Interviewer: The target is a MoaD/ThiS family protein from Tetragenococcus halophilus, with this sequence: MQTKIKAFAYLGEKLNHEVIVDLPLKVTKVTVLEAIKQQFPQYKAEISECSVAINQSFIGKESYVMSDIAEIALIPPVSGG

The starting minibinder is: MIEELRYLLRVLRNAVEAGEHVEEATSLYMLLAHDSTRMIRNGEDVEGAEQVLRDATSLYEELVRKQQ

A model of the two together, with the target as the first chain:
Amino acid sequence: MQTKIKAFAYLGEKLNHEVIVDLPLKVTKVTVLEAIKQQFPQYKAEISECSVAINQSFIGKESYVMSDIAEIALIPPVSGG
Amino acid sequence: MIEELRYLLRVLRNAVEAGEHVEEATSLYMLLAHDSTRMIRNGEDVEGAEQVLRDATSLYEELVRKQQ
Repeated sequence: MQTKIKAFAYLGEKLNHEVIVDLPLKVTKVTVLEAIKQQFPQYKAEISECSVAINQSFIGKESYVMSDIAEIALIPPVSGG
Repeated sequence: MIEELRYLLRVLRNAVEAGEHVEEATSLYMLLAHDSTRMIRNGEDVEGAEQVLRDATSLYEELVRKQQ
């Protein structure tokens, strides 16, 4: 199912702020990160370090069904800058 | 840019209220502080950026208190 993911900060600029990916019915942090890496393998390392928020709350090991998801955010860690 | 910071501020608030995801919340606070300070220094949306910085700082102080 195609889903829009908001990308923030420096990674937002690299990914043009929004990424559309295919996600499985059961959504986790891992499935989100893997879907984005498949579209942007050149940024695999950067994407691997990101946090994921669903419905404006960080997720860890939780799973979601797509019908409960209003929005997904990809948030990179602060980088030394 | 300011609307992105306001979105991220809501994510920080939710983490602080739940008392969860401390490492992610700490990194998000640092990101918010860095970007809002840069906006203030550059004269970009200064009033909004100042409010984001104050709110993020207050939330982070609350998070730290919950860890003690």

Designer: All structures and binding outcomes here are computed predictions, not measurements.

Interviewer: The first design is Glu4Arg/Leu31Lys. The binder's Glu4 rests against the target's Phe8, and its Leu31 against target Ala9. What happens?

Designer: It is predicted to bind worse, so the start remains our baseline. Both contacts persist, and Arg4 adds hydrogen bonds to the target backbone at Ala7 and His17. The contacts don't explain the loss.

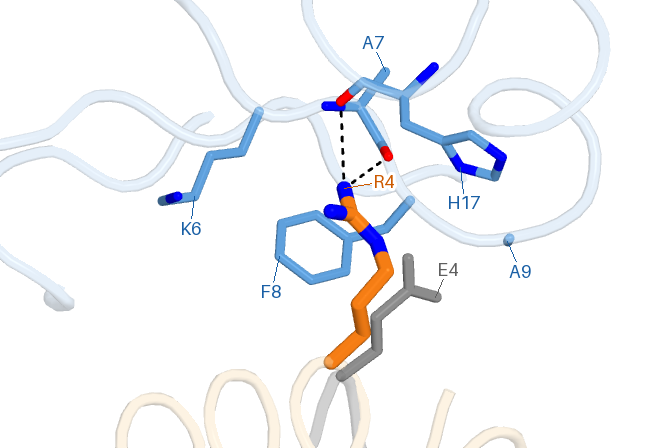
Glu4Arg, with the old side chain gray, the new one orange, and target residues including Ala7, Phe8 and His17 blue. The close-ups each come from a single predicted structure, whose polar contacts are dashed; some don't hold up in repeat predictions, and the text doesn't count them.

Interviewer: What about Val11Thr/Ala15Met, in the first helix? Val11 touches target Ala53, Gln56 and Phe58, and Ala15 also meets Phe58.

Designer: A large predicted loss. Met15 reaches target Ser57 and Phe58, but Thr11 keeps only Gln56, and binder Arg10 loses its hydrogen bond to that glutamine. Polar threonine may suit this greasy patch poorly, though either change could be responsible.

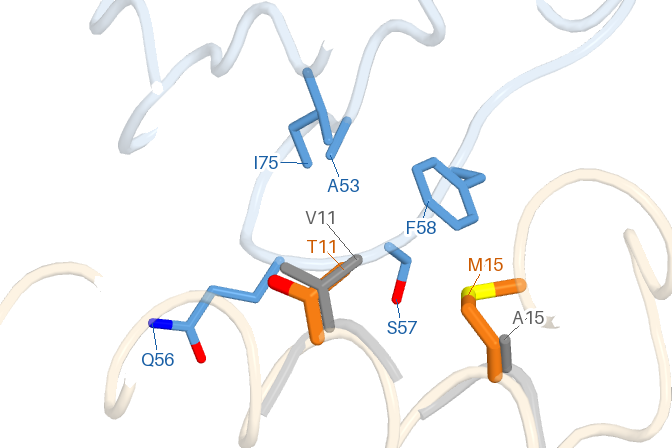
Val11Thr/Ala15Met beside target Ala53, Gln56, Ser57 and Phe58.

Interviewer: And Leu8His/Met30Glu? Leu8 lies against target Phe8 and Ile75, and Met30 against target Val78.

Designer: This is predicted to bind far worse. The new residues keep those partners, while target Ala9 gains a backbone hydrogen bond from binder Glu4 and loses binder Leu31. Both changes put polar groups against hydrophobic ones, a plausible cost.

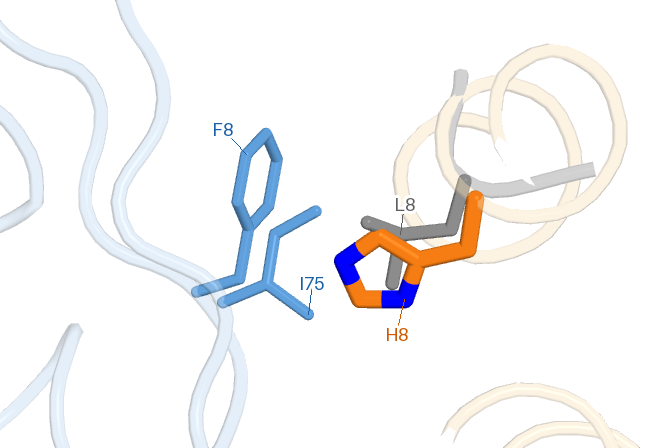
Leu8His beside target Phe8 and Ile75.

Interviewer: How does Leu8Ile fare alone, facing that same pair, Phe8 and Ile75?

Designer: The predicted loss is large. Ile8 retains only Phe8. Binder Leu28 picks up Ile75, but binder His21 loses its hydrogen bond to target Phe58 and its contact with Ile59. Isoleucine branches nearer the backbone, so shape probably matters as well as hydrophobicity.

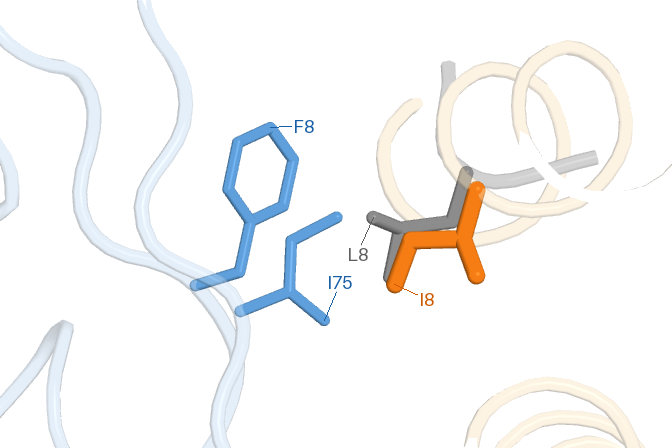
Leu8Ile with target Phe8 and Ile75.

Interviewer: Glu4Asp shortens the acid resting on target Phe8. What follows?

Designer: A predicted gain, making this the baseline. Asp4 still touches Phe8, so the contacts offer no clear reason. Perhaps a shorter side chain gives up less freedom on binding.

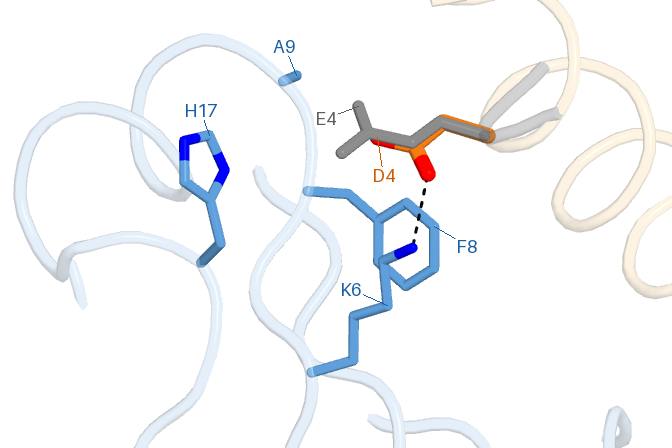
Glu4Asp near target Lys6, Phe8, Ala9 and His17.

Interviewer: The binder's loop residue His21 touches target Phe58 and Ile59 and hydrogen-bonds to the Phe58 backbone. What does His21Met do?

Designer: Predicted binding is about the same, and histidine stays. Met21 lacks the hydrogen bond but lies against target Phe58 and Gly60, which may compensate.

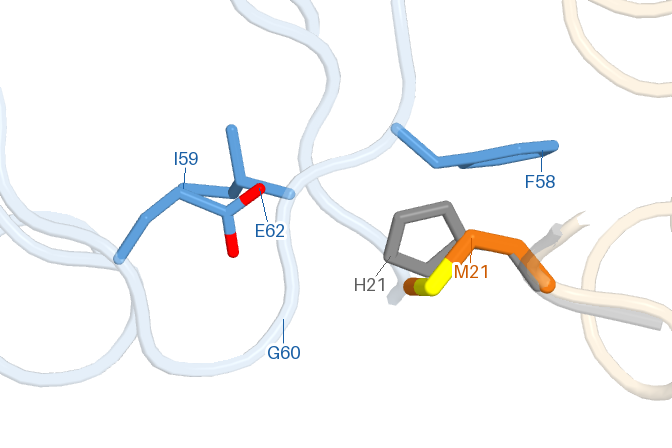
His21Met near target Phe58, Ile59, Gly60 and Glu62.

Interviewer: What of Asp4Ser/Ala15Phe/Ser27Phe? Asp4 meets target Phe8, Ala15 meets target Phe58, and Ser27 grazes target Pro77 and Val78.

Designer: It is predicted to bind far worse, and the binder cannot be placed reliably enough to read contacts. Two new aromatic rings might crowd the interface, but no single change can be blamed.

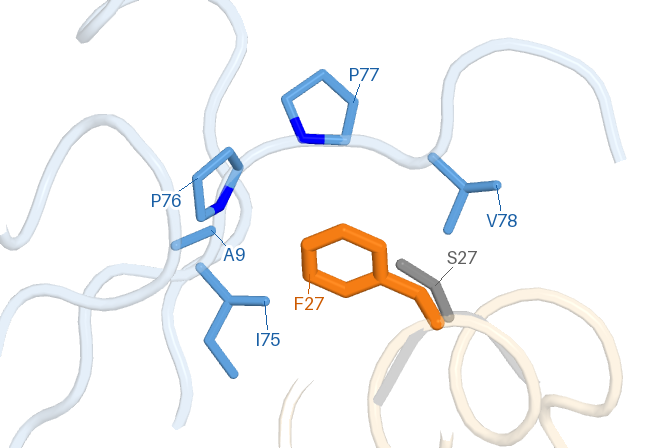
Ser27Phe near target Pro76, Pro77 and Val78, with the old binder laid onto the new pose.

Interviewer: In the second helix, Leu28 contacts target Phe58 and Met30 contacts target Val78. How about Leu28Asn/Met30Arg?

Designer: That is predicted to bind better, and both changes join Asp4 in the baseline. Asn28 still meets Phe58, Arg30 only brushes Val78, and binder Arg10 stops packing against target Gln56. These contacts don't account for the gain, and the two changes can't be separated.

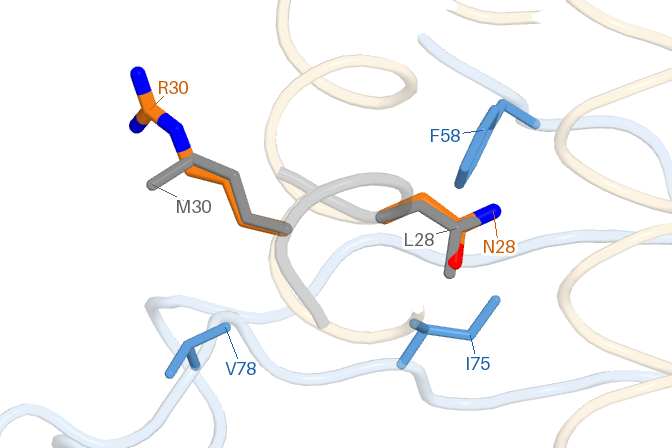
Leu28Asn/Met30Arg with target Phe58, Ile75 and Val78.

Interviewer: Val11Met replaces the valine sitting among target Ala53, Gln56 and Phe58. The result?

Designer: A large predicted loss, although Met11 keeps those partners and adds target Ile75. My inference is that this spot favors a compact hydrophobic side chain, and a longer one fits awkwardly despite touching more.

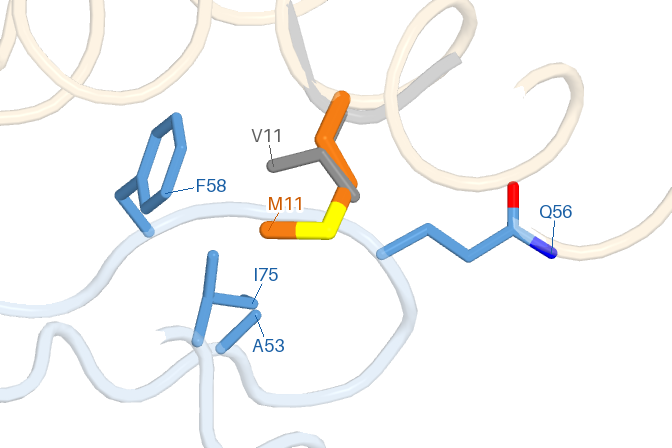
Val11Met among target Ala53, Gln56, Phe58 and Ile75.

Interviewer: And Asp35Glu, where the aspartate just skims target Ala9?

Designer: There is essentially no predicted difference, so Asp35 stays. Glu35 finds no lasting partner on the target, suggesting a peripheral position.

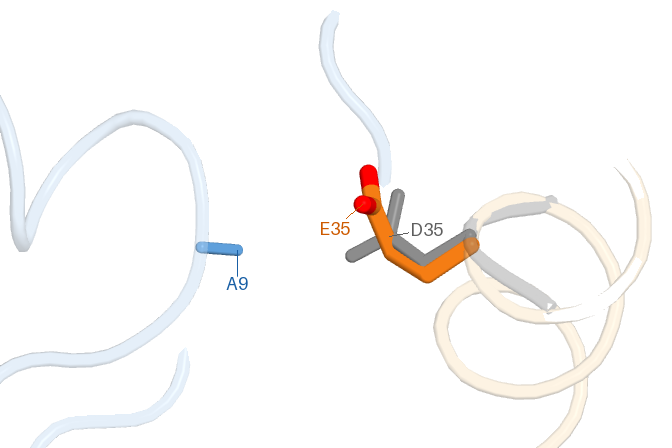
Asp35Glu near target Ala9.

Interviewer: In the current baseline, Asp4 touches target Phe8 and also forms a salt bridge with target Lys6. What does Asp4Asn give?

Designer: Predicted binding holds level, and Asp4 is retained. Asn4 keeps Phe8 and hydrogen-bonds to Lys6. The two side chains are similar in size, so length and polarity may count for more than charge.

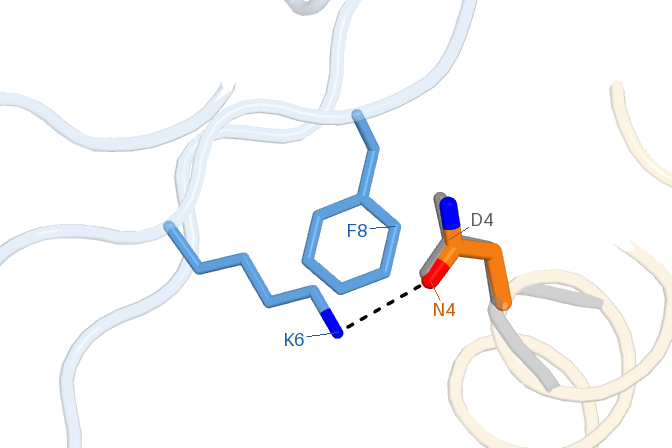
Asp4Asn beside target Lys6 and Phe8.

Interviewer: How about Val11Lys/Glu24Ile/Ser27Met? On the target, Ala53, Gln56 and Phe58 meet binder Val11, Ser51 and Phe58 meet Glu24, and Pro76 and Pro77 lightly touch Ser27.

Designer: It is predicted to bind far worse, with no trustworthy arrangement of the complex. Burying lysine's charge in the valine's place could be costly, though the other changes may contribute.

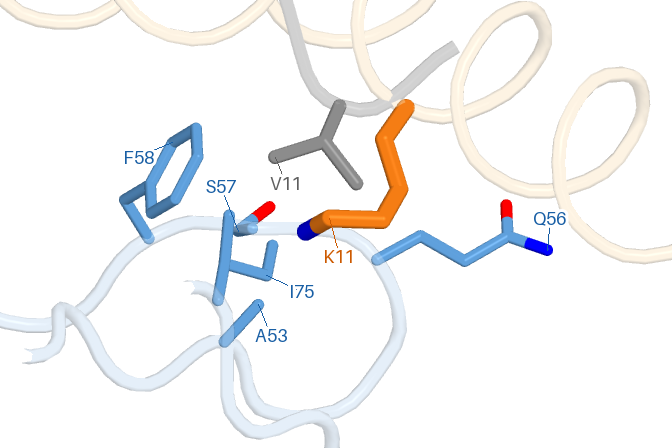
Val11Lys with target Ala53, Gln56, Phe58 and Ile75.

Interviewer: Take Glu17Asp/Gly19Asn/Glu24Asp. Glu17 and Gly19 have no stable target contacts, while Glu24 leans on target Ser51 and Phe58. What happens?

Designer: This brings a predicted gain, and all three enter the baseline. Asp17 and Asn19 remain without steady partners. Asp24 keeps both contacts and adds a hydrogen bond to Ser51. The shorter acid may meet that hydroxyl better, but its effect isn't isolated.

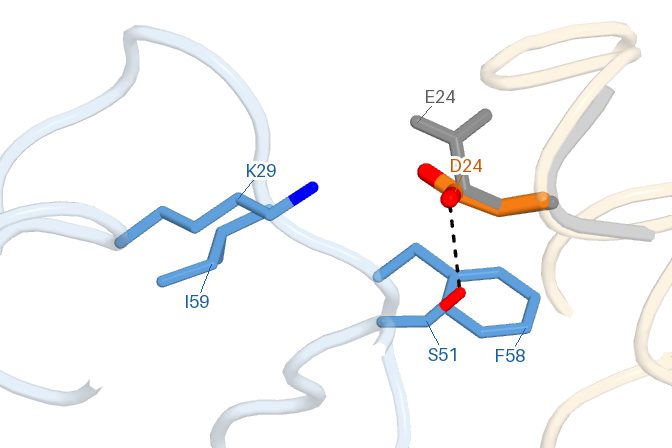
Glu24Asp near target Lys29, Ser51, Phe58 and Ile59.

Interviewer: Binder Arg10 hydrogen-bonds to target Gln56. What comes of Arg10Tyr?

Designer: It is predicted to bind about as well, so Arg10 stays. Tyr10 rests against Gln56 instead, and binder Val11 loses touch with target Ala53. Packing by the ring may offset the missing bond.

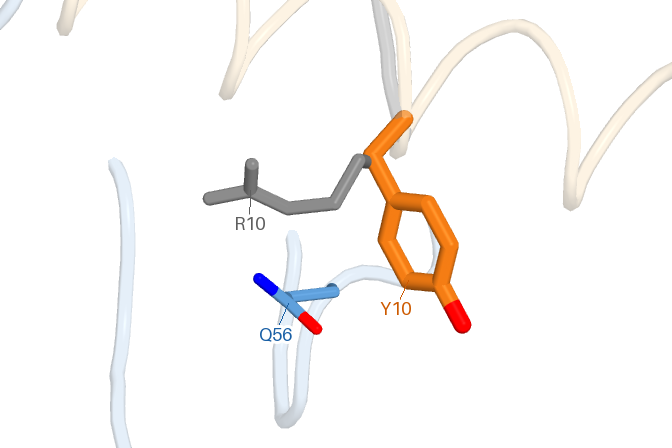
Arg10Tyr beside target Gln56.

Interviewer: And Arg10Tyr/Ala25Met/Leu31Phe? Arg10 has that bond to Gln56, Ala25 grazes target Phe58, and Leu31 now contacts target Ala9 and Val78.

Designer: The predicted loss is large, and the binder's placement is too uncertain to assign contacts. Since Arg10Tyr alone is neutral, added bulk at binder position 25 or 31 is a reasonable suspect.

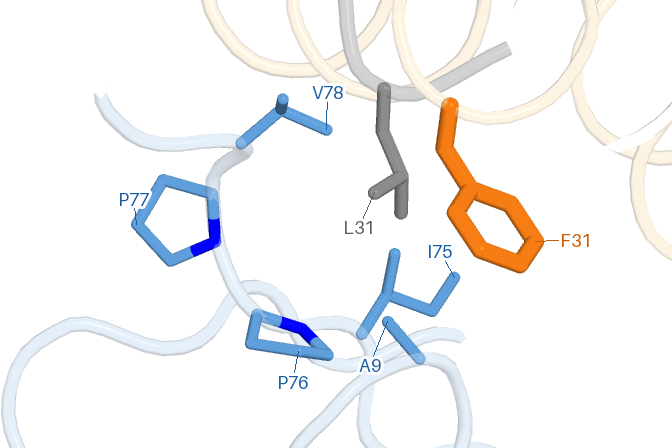
Leu31Phe near target Ala9, Ile75, Pro76, Pro77 and Val78.

Interviewer: What about Leu8Met, at the leucine touching target Phe8 and Ile75?

Designer: Predicted binding is about unchanged, and Leu8 remains. Met8 holds both partners, while binder Val11 gains target Ile75 and binder Leu31 gains target Pro76. Flexible, nonpolar methionine can probably mimic leucine in a way isoleucine or histidine cannot.

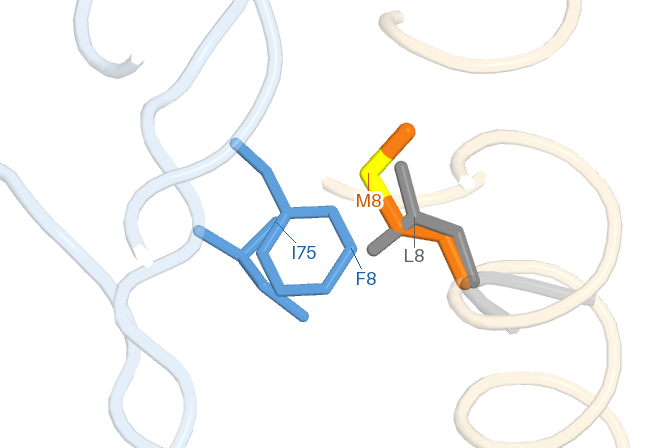
Leu8Met beside target Phe8 and Ile75.

Interviewer: How does Arg10Tyr/Leu31Trp fare, given Arg10's bond to target Gln56 and Leu31's contacts with target Ala9 and Val78?

Designer: It is predicted to bind far worse. Trp31 keeps both partners, but Tyr10 scarcely reaches Gln56. Binder Tyr7 loses its hydrogen bond to target Glu71, and binder His34 loses contact with Val78. As Tyr10 is tolerated alone, the bulky tryptophan, by itself or with the tyrosine, probably shifts the binder.

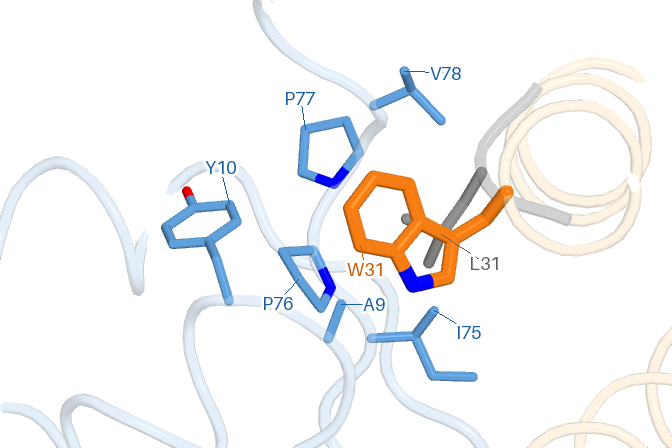
Leu31Trp near the target's Ala9, Tyr10, Pro76 and Val78.

Interviewer: Which design comes out best overall?

Designer: The one carrying Glu4Asp/Glu17Asp/Gly19Asn/Glu24Asp/Leu28Asn/Met30Arg. It is predicted to bind far better than the start, with a confidently modelled interface.

Its sequence is: MIEDLRYLLRVLRNAVDANEHVEDATSNYRLLAHDSTRMIRNGEDVEGAEQVLRDATSLYEELVRKQQ

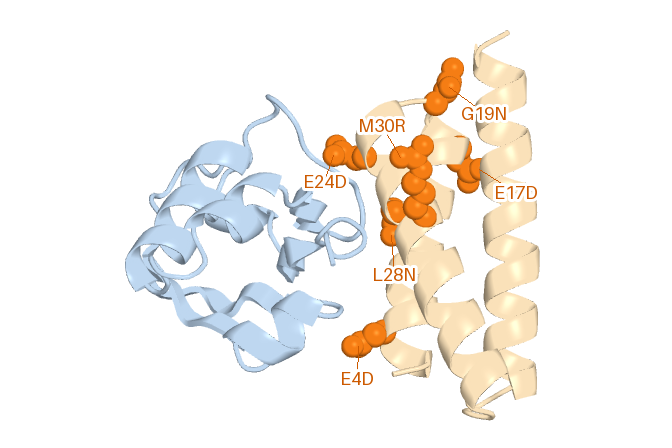
The whole final complex, with the target pale blue, the binder pale orange and side chains that differ from the start as orange spheres.

Interviewer: What does this target want from a binder?

Designer: The predictions favor closely fitted hydrophobic side chains over target Phe8, Ile75 and Phe58. On the binder, that means leucine or methionine at position 8 and compact valine at 11. Binder Ala15, His21, Asp24 and Asn28 also gather around Phe58, while Leu31 covers target Ala9 and Val78.

Around that core, they favor short polar residues: aspartate or asparagine at binder position 4, near target Lys6, and possibly aspartate at 24, facing target Ser51. Binder Tyr7 hydrogen-bonds to target Glu71, and binder Asn14 to the backbone of target Gln56, although no design varies either. Binder position 10 tolerates tyrosine, 21 methionine and 35 glutamate.

The clearest things to avoid are isoleucine at 8 and methionine at 11. Polar residues at those positions, and bulky ones at 15, 27 or 31, also accompany large predicted losses, though only in combination with other changes. Fit appears to matter more to predicted binding than extra contacts do.